User: Which surface of ferredoxin does this nanobody cover?

Target: MVKVTIDRPGCISCESCWTLCPDVFEQNPEDEFSEIMEQYRVNDNPAEGEVPEDLADCVWEAADSCPVTVIIVED

Starting nanobody: QVQLQESGGGLVQAGGSLRLSCAKSGRRITTIAMGWFRQAPGKEREFVAAIERAYDRTNYADSVKGRFTILRDKGMNTAYLQMNSLEPEDTAVYYCAAILGLDPDRDRFSFWGQGTQVTVSS

Co-folded model of the target and the binder:
Amino acid sequence: MVKVTIDRPGCISCESCWTLCPDVFEQNPEDEFSEIMEQYRVNDNPAEGEVPEDLADCVWEAADSCPVTVIIVED
Amino acid sequence: QVQLQESGGGLVQAGGSLRLSCAKSGRRITTIAMGWFRQAPGKEREFVAAIERAYDRTNYADSVKGRFTILRDKGMNTAYLQMNSLEPEDTAVYYCAAILGLDPDRDRFSFWGQGTQVTVSS
């Protein structure tokens, strides 16, 4: 499992994360910030998730491509 | 758990160039920033250069602007310091430092390498 945290208020809606890793990230339609897909959320928190290893590569790619570095990943 | 290792230091003539590397290893975690500091004998450690992952913002000490360039790889697991037009006053131990995503104080570098010696001869 890979731990993912999003500083959602810092998100500029650049689209990189949900484009590179749509299985894990989506745009919240109300606030337009990146959020973690419901099935991966920790405590139903849209800013915190645990993701299986088979999705780890795209999660890292999304974090590496975020221009404001709001996505923090830890193995 | 997380380690920083510098390389590329050595002896160089004034006017010459060196390129330092810093590799982050151990547990993988998002890197917020990487930077270089230096300490000459008998002096306090001073800031040299830093690169933030956000927008690749760079900052340099006035004494090195135009001569040094900080660079990084895509994942920010390696940072580089290209040092051109070296002067004897650049002689120091150069330390790599990092701010990682778990760091509660993102204004301070909390992870440090052991340093690499750069000596610039006249």
């Amino acid at each position: 499992m890979v731990k993912v945290t999003i500083d959602r208020p810092g998100c500029i809606s650049c689209e990189s994360c949900w484009t590179l890793c749509p299985d894990v990230f989506e745009q919240n339609p109300e606030d337009e910030f990146s959020e973690i897909m419901e099935q991966y959320r920790v405590n139903d928190n849209p800013a915190e998730g645990e993701v299986p290893e088979d999705l780890a590569d795209c999660v890292w790619e999304a974090a590496d491509s975020c221009p404001v570095t709001v996505i923090i990943v830890e193995d | 758990q997380v380690q920083l290792q510098e390389s590329g230091g050595g002896l160089v003539q004034a006017g010459g160039s060196l390129r330092l590397s810093c590799a982050k290893s151990g547990r993988r975690i998002t890197t917020i920033a990487m930077g270089w500091f230096r300490q000459a004998p008998g002096k306090e450690r001073e800031f040299v250069a830093a690169i933030e992952r956000a927008y690749d913002r760079t900052n340099y000490a006035d004494s090195v602007k135009g001569r040094f360039t900080i660079l990084r790889d895509k994942g920010m697991n390696t940072a580089y310091l290209q040092m051109n037009s070296l002067e004897p006053e650049d002689t120091a131990v150069y330390y790599c430092a990092a701010i990682l995503g778990l760091d509660p104080d993102r204004d301070r570098f909390s992870f440090w390498g052991q340093g690499t010696q750069v000596t610039v001869s006249s």

Model: It covers an acidic stretch at the target's C-terminal end: a helix carrying W60 and D64, a loop with P67, V68 and T69, and a strand running through I72, V73 and E74 to D75. The binder's CDR1 lies along the strand and reaches W60, CDR2 meets the loop and D64, and CDR3 touches E74. Numbering is sequential along each chain, with no antibody scheme. Every structure and binding outcome here is computed, not measured.

User: Each step edits the binder in the best design so far. True or false: L102N would boost its affinity for the target.

Model: True, predicted affinity goes up. In CDR3, L102 rests against the target's E74, whereas N102 only grazes it. The contacts alone don't explain the gain, though a polar amide plausibly suits an acidic neighbor better than leucine does. L102N is carried forward.

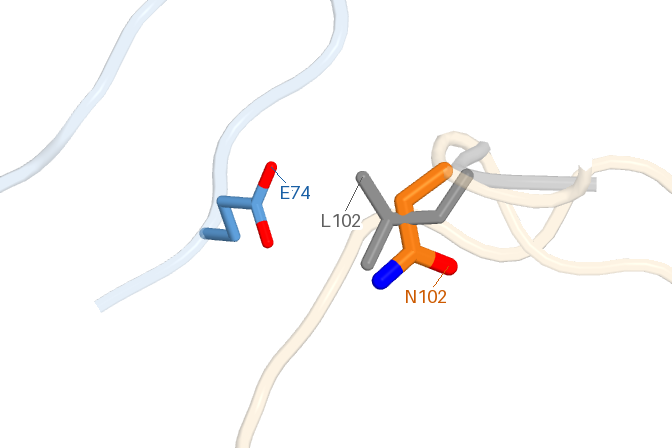
L102N beside the target's E74, with the old side chain gray, the new one orange and target residues blue. These views use one predicted model apiece and draw its polar contacts as dashes; a bond that most other predictions lack is treated as absent in the text.

User: Sort G101D into one of three bins: stronger binder, weaker binder, or no change.

Model: A much weaker binder, by prediction. G101 in CDR3 just brushes the target's I72, and with aspartate there is no reliable binding pose. There may be no room for a side chain, or the loop may need glycine's flexibility.

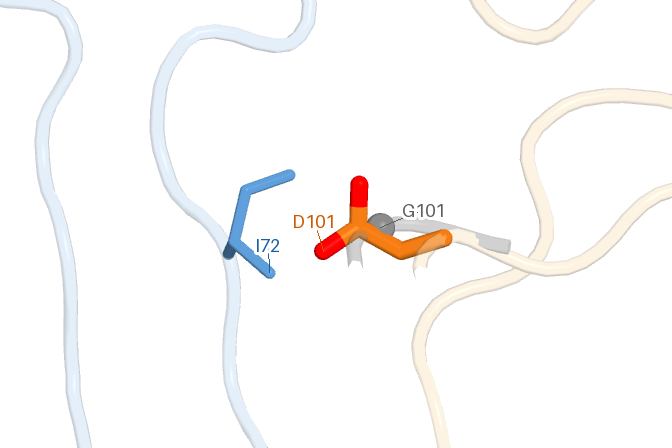
G101D with the target's I72.

User: I'm thinking about I32E. Worth it?

Model: Probably not; binding is predicted to fall. I32 in CDR1 lightly touches the target's T69 and I72. Glutamate gains a hydrogen bond to T69, but the binder's R53 loses its salt bridge to the target's D64, and its A54 loses hold of V68 and T69. The new charge seems to unsettle CDR2.

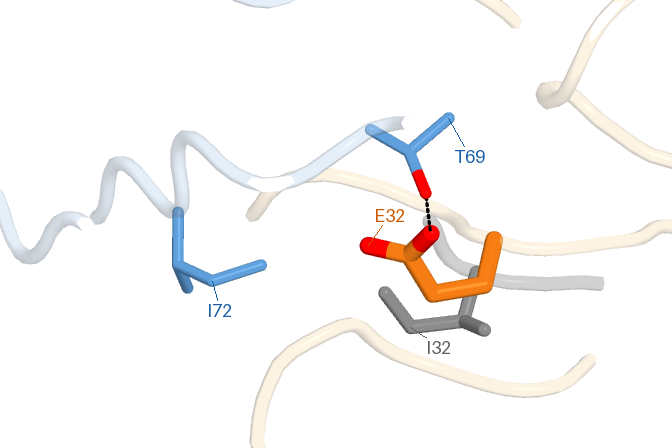
I32E with the target's T69 and I72.

User: Does R28W make the association less stable?

Model: Yes, it is predicted to be far less stable. R28 in CDR1 lies against the target's W60 and makes a backbone hydrogen bond with D75. Tryptophan leaves no convincing pose, so a rigid, neutral ring appears to be a poor substitute for a flexible cation here.

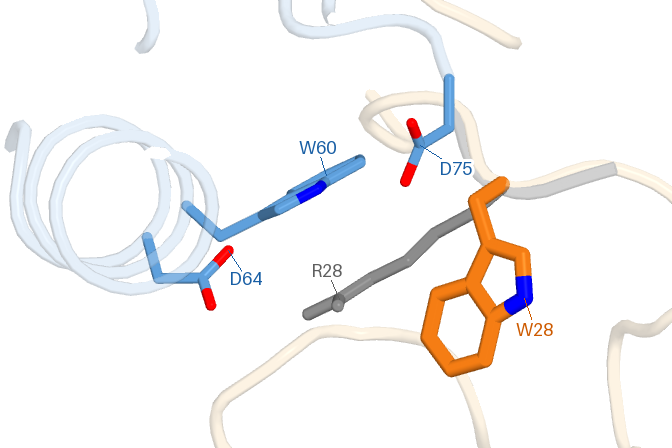
R28W with the target's W60, D64 and D75.

User: True or false: G101L would raise affinity.

Model: False; predicted affinity drops sharply. Leucine might seem a good partner for the target's I72, which glycine hardly reaches, but no dependable pose emerges. Since this side chain is neutral, aspartate's charge is probably not the whole problem at this position.

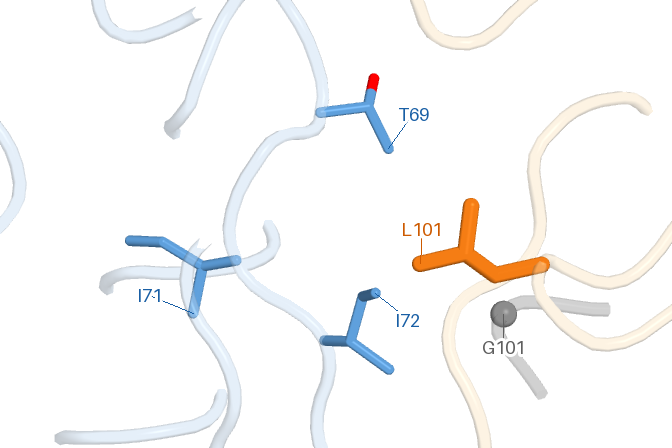
G101L with the target's T69, I71 and I72.

User: Which bin for I29N: stronger, weaker or unchanged?

Model: Much weaker, as modelled. I29 in CDR1 packs against the target's E74, and with asparagine the complex has no trustworthy pose. Isoleucine's branched, nonpolar shape may help hold this loop against the target's strand.

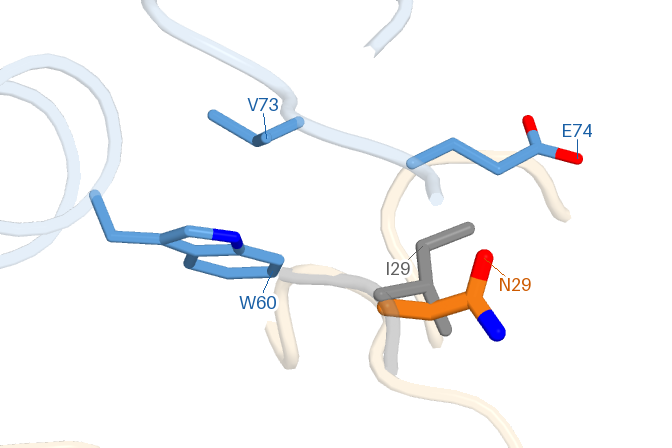
I29N with the target's W60, V73 and E74.

User: Is R28L worth making?

Model: Probably not; weaker binding is expected. Leucine keeps the backbone bond with the target's D75 but gives up the packing on W60, and the binder's R27 loses its own hydrogen bond to D75. Arginine's reach and charge probably matter more than simple greasiness.

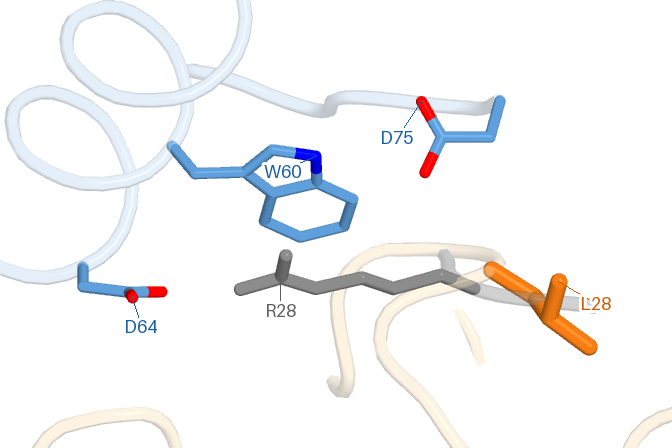
R28L with the target's W60, D64 and D75.

User: Does R27H destabilize the complex?

Model: No, predicted stability is about the same. R27 in CDR1 forms a salt bridge with the target's E74 and a hydrogen bond to the D75 backbone. Histidine instead packs and hydrogen-bonds with E74, while the binder's R28 settles against D75. The trade looks even, and R27 stays.

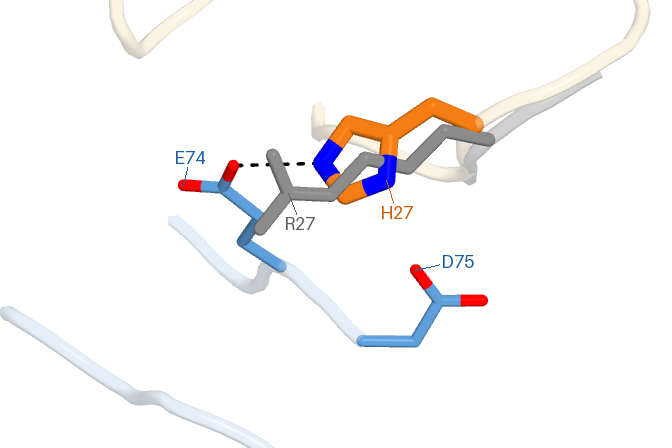
R27H with the target's E74 and D75.

User: True or false: R53S would boost affinity.

Model: True, predicted affinity rises a great deal. R53 in CDR2 forms a salt bridge with the target's D64 and packs on T69. Serine keeps that packing and adds a hydrogen bond to T69, while the binder's R28 takes over the bridge to D64. The smaller residue may fit the target's loop better and free D64 for another partner. R53S joins L102N in the best design so far.

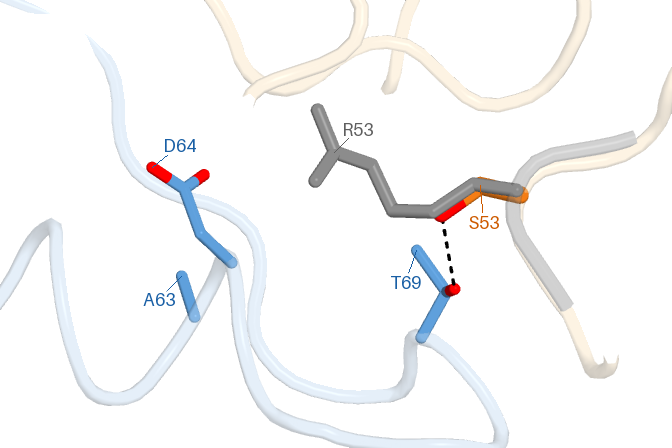
R53S with the target's A63, D64 and T69.

User: Sort I29F: stronger binder, weaker binder, or no change?

Model: The prediction is a far weaker binder. Phenylalanine packs against the target's E74 as isoleucine does, but the hydrogen bond that the binder's N102 makes to E74 in the best design so far disappears. The ring may crowd that spot. Together with I29N, this suggests the position needs isoleucine's shape as well as its hydrophobicity.

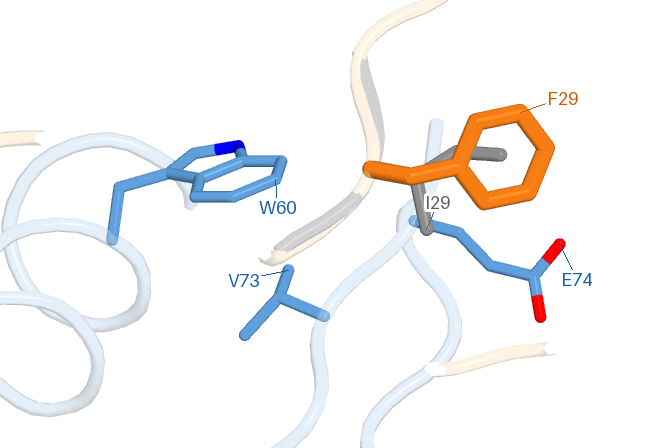
I29F with the target's W60, V73 and E74.

User: What about A54P? Worth it?

Model: Probably not; a large loss of binding is predicted. A54 in CDR2 sits against the target's V68 and hydrogen-bonds through its backbone to T69. Proline keeps the packing but loses the bond, most likely because it has no backbone NH to donate.

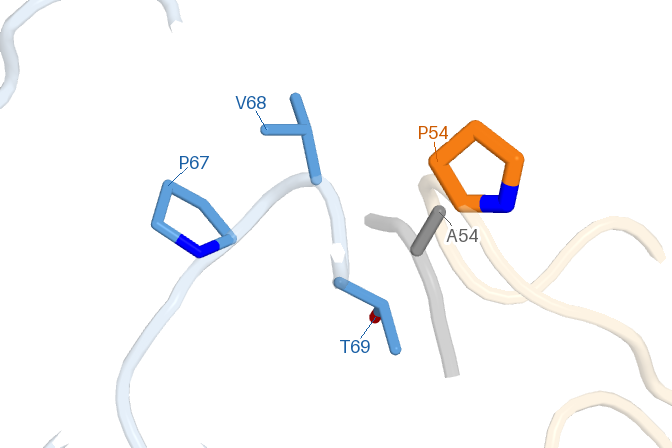
A54P with the target's P67, V68 and T69.

User: Does R57I make the association less stable?

Model: No, computed stability hardly moves. Neither arginine nor isoleucine at this CDR2 position keeps a lasting contact with the target, which probably explains why the charge is dispensable. The edit is not kept.

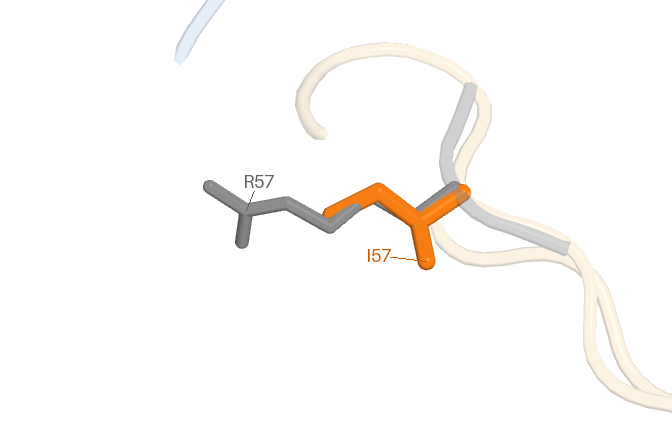
R57I, with no target residue close enough to be drawn.

User: True or false: D103E would improve affinity.

Model: False; predicted affinity stays about level. This CDR3 edit lengthens the side chain and keeps its charge, and neither version steadily engages the target. D103 stays.

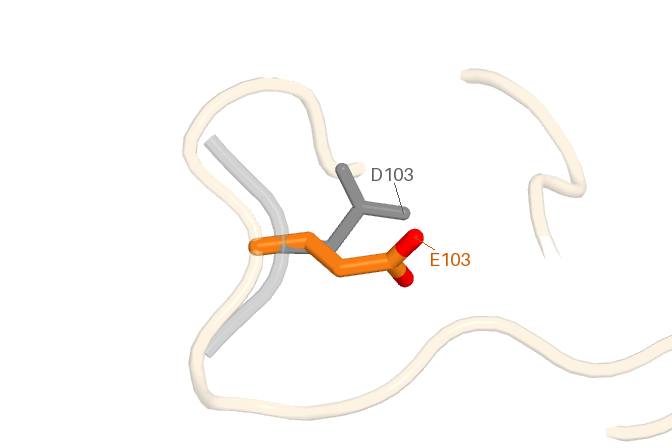
D103E, with no target residue near enough to show.

User: Stronger, weaker or no change for G101Y?

Model: Far weaker, according to the prediction. Glycine's faint contact with the target's I72 gives way to a complex with no credible pose. Acidic, aliphatic and aromatic replacements all behave alike, which points to a need for glycine's small size or backbone freedom.

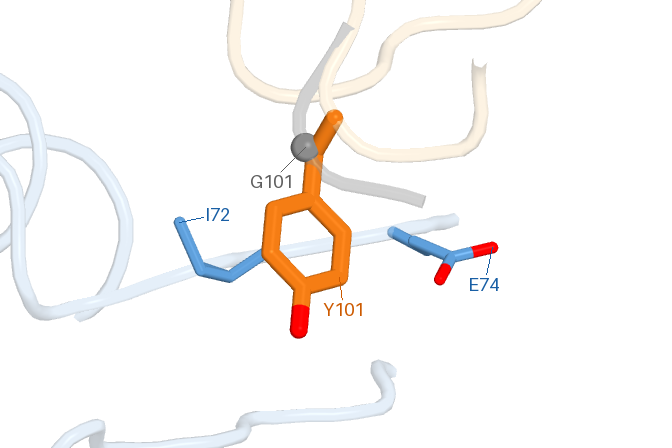
G101Y with the target's I72 and E74.

User: I'm considering R28Q. Is it worthwhile?

Model: Probably not; binding is expected to fall steeply. Glutamine keeps the packing on the target's W60 and the backbone bond with D75, and even adds packing and hydrogen bonding with D75. But it cannot form the salt bridge to D64 that R28 has in the S53 design, and that loss likely outweighs the additions.

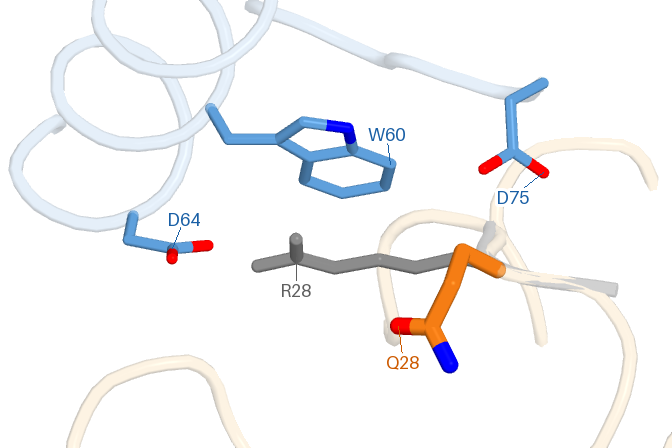
R28Q with the target's W60, D64 and D75.

User: With S53 now in place, does G101D make the complex less stable?

Model: Yes, far less stable in the prediction. Glycine still only skims the target's I72, and aspartate again yields no reliable pose. The change in CDR2 does not appear to relax the constraint on CDR3.

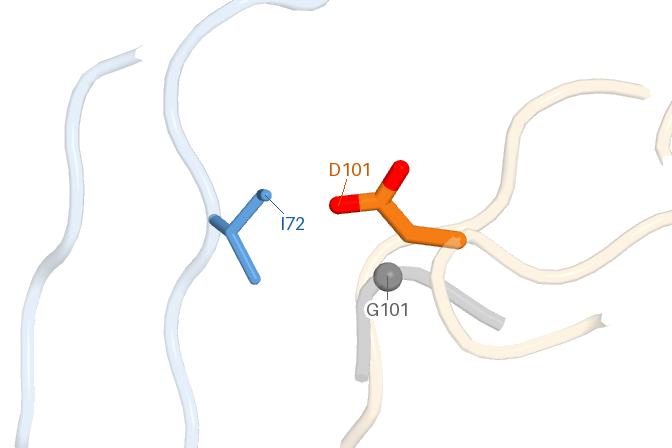
G101D in the S53 design, with the target's I72.

User: True or false: T31Q would boost affinity.

Model: False; predicted affinity goes down. Threonine and glutamine at this CDR1 position both just graze the target's T69, and the binder's R28 even gains a backbone hydrogen bond to D75. The contacts don't account for the decline.

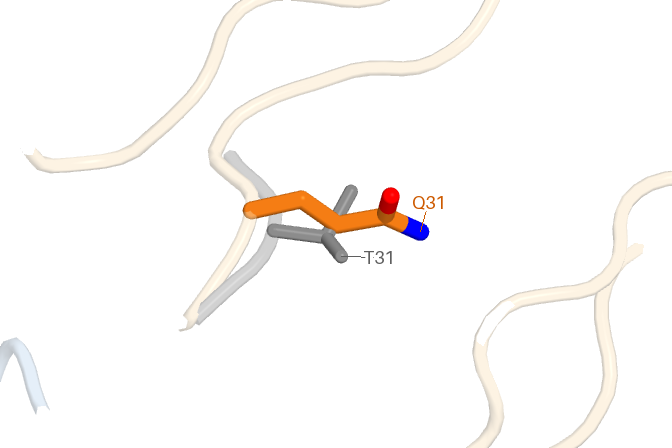
T31Q, with no target residue close enough to be drawn.

User: Which design comes out best overall?

Model: The one carrying R53S/L102N. It is predicted to bind far better than the starting nanobody, with moderate confidence in its modelled interface.

Final design: QVQLQESGGGLVQAGGSLRLSCAKSGRRITTIAMGWFRQAPGKEREFVAAIESAYDRTNYADSVKGRFTILRDKGMNTAYLQMNSLEPEDTAVYYCAAILGNDPDRDRFSFWGQGTQVTVSS

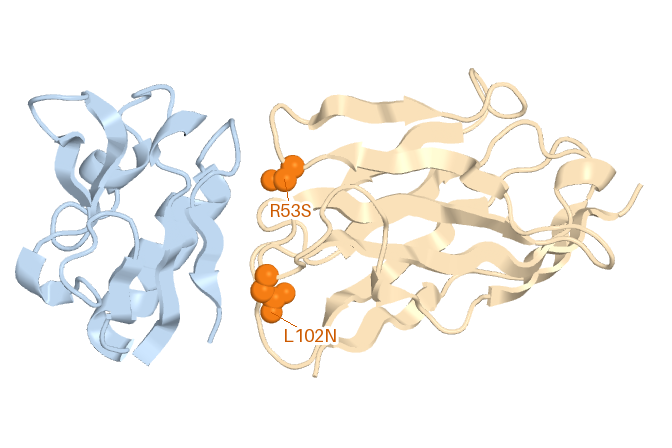
The whole final complex, with the target pale blue, the binder pale orange and the side chains that differ from the start as orange spheres.

User: So what does this target want from a binder?

Model: In CDR1, the predictions favor a long cation at 28, where arginine packs on the target's W60 and bridges to D64, and isoleucine at 29 against E74. Position 27 accepts either arginine or histidine as a partner for E74. The binder's T30, never varied, packs on the target's I72 and hydrogen-bonds to the V73 backbone.

In CDR2, they favor a small hydroxyl side chain at 53 and a free backbone NH at 54, both facing the target's T69. The binder's Y55, also never varied, lies against the target's P67 and V68. In CDR3, they favor glycine at 101 and asparagine at 102, whose amide can hydrogen-bond to the target's E74. The edits tried at binder positions 57 and 103 make little difference.

The predictions argue against adding a side chain at 101, removing the charge at 28, putting a polar or aromatic residue at 29, and using proline at 54, glutamate at 32 or glutamine at 31. Even on this acidic surface, they favor a well-placed arginine over simply having more of them.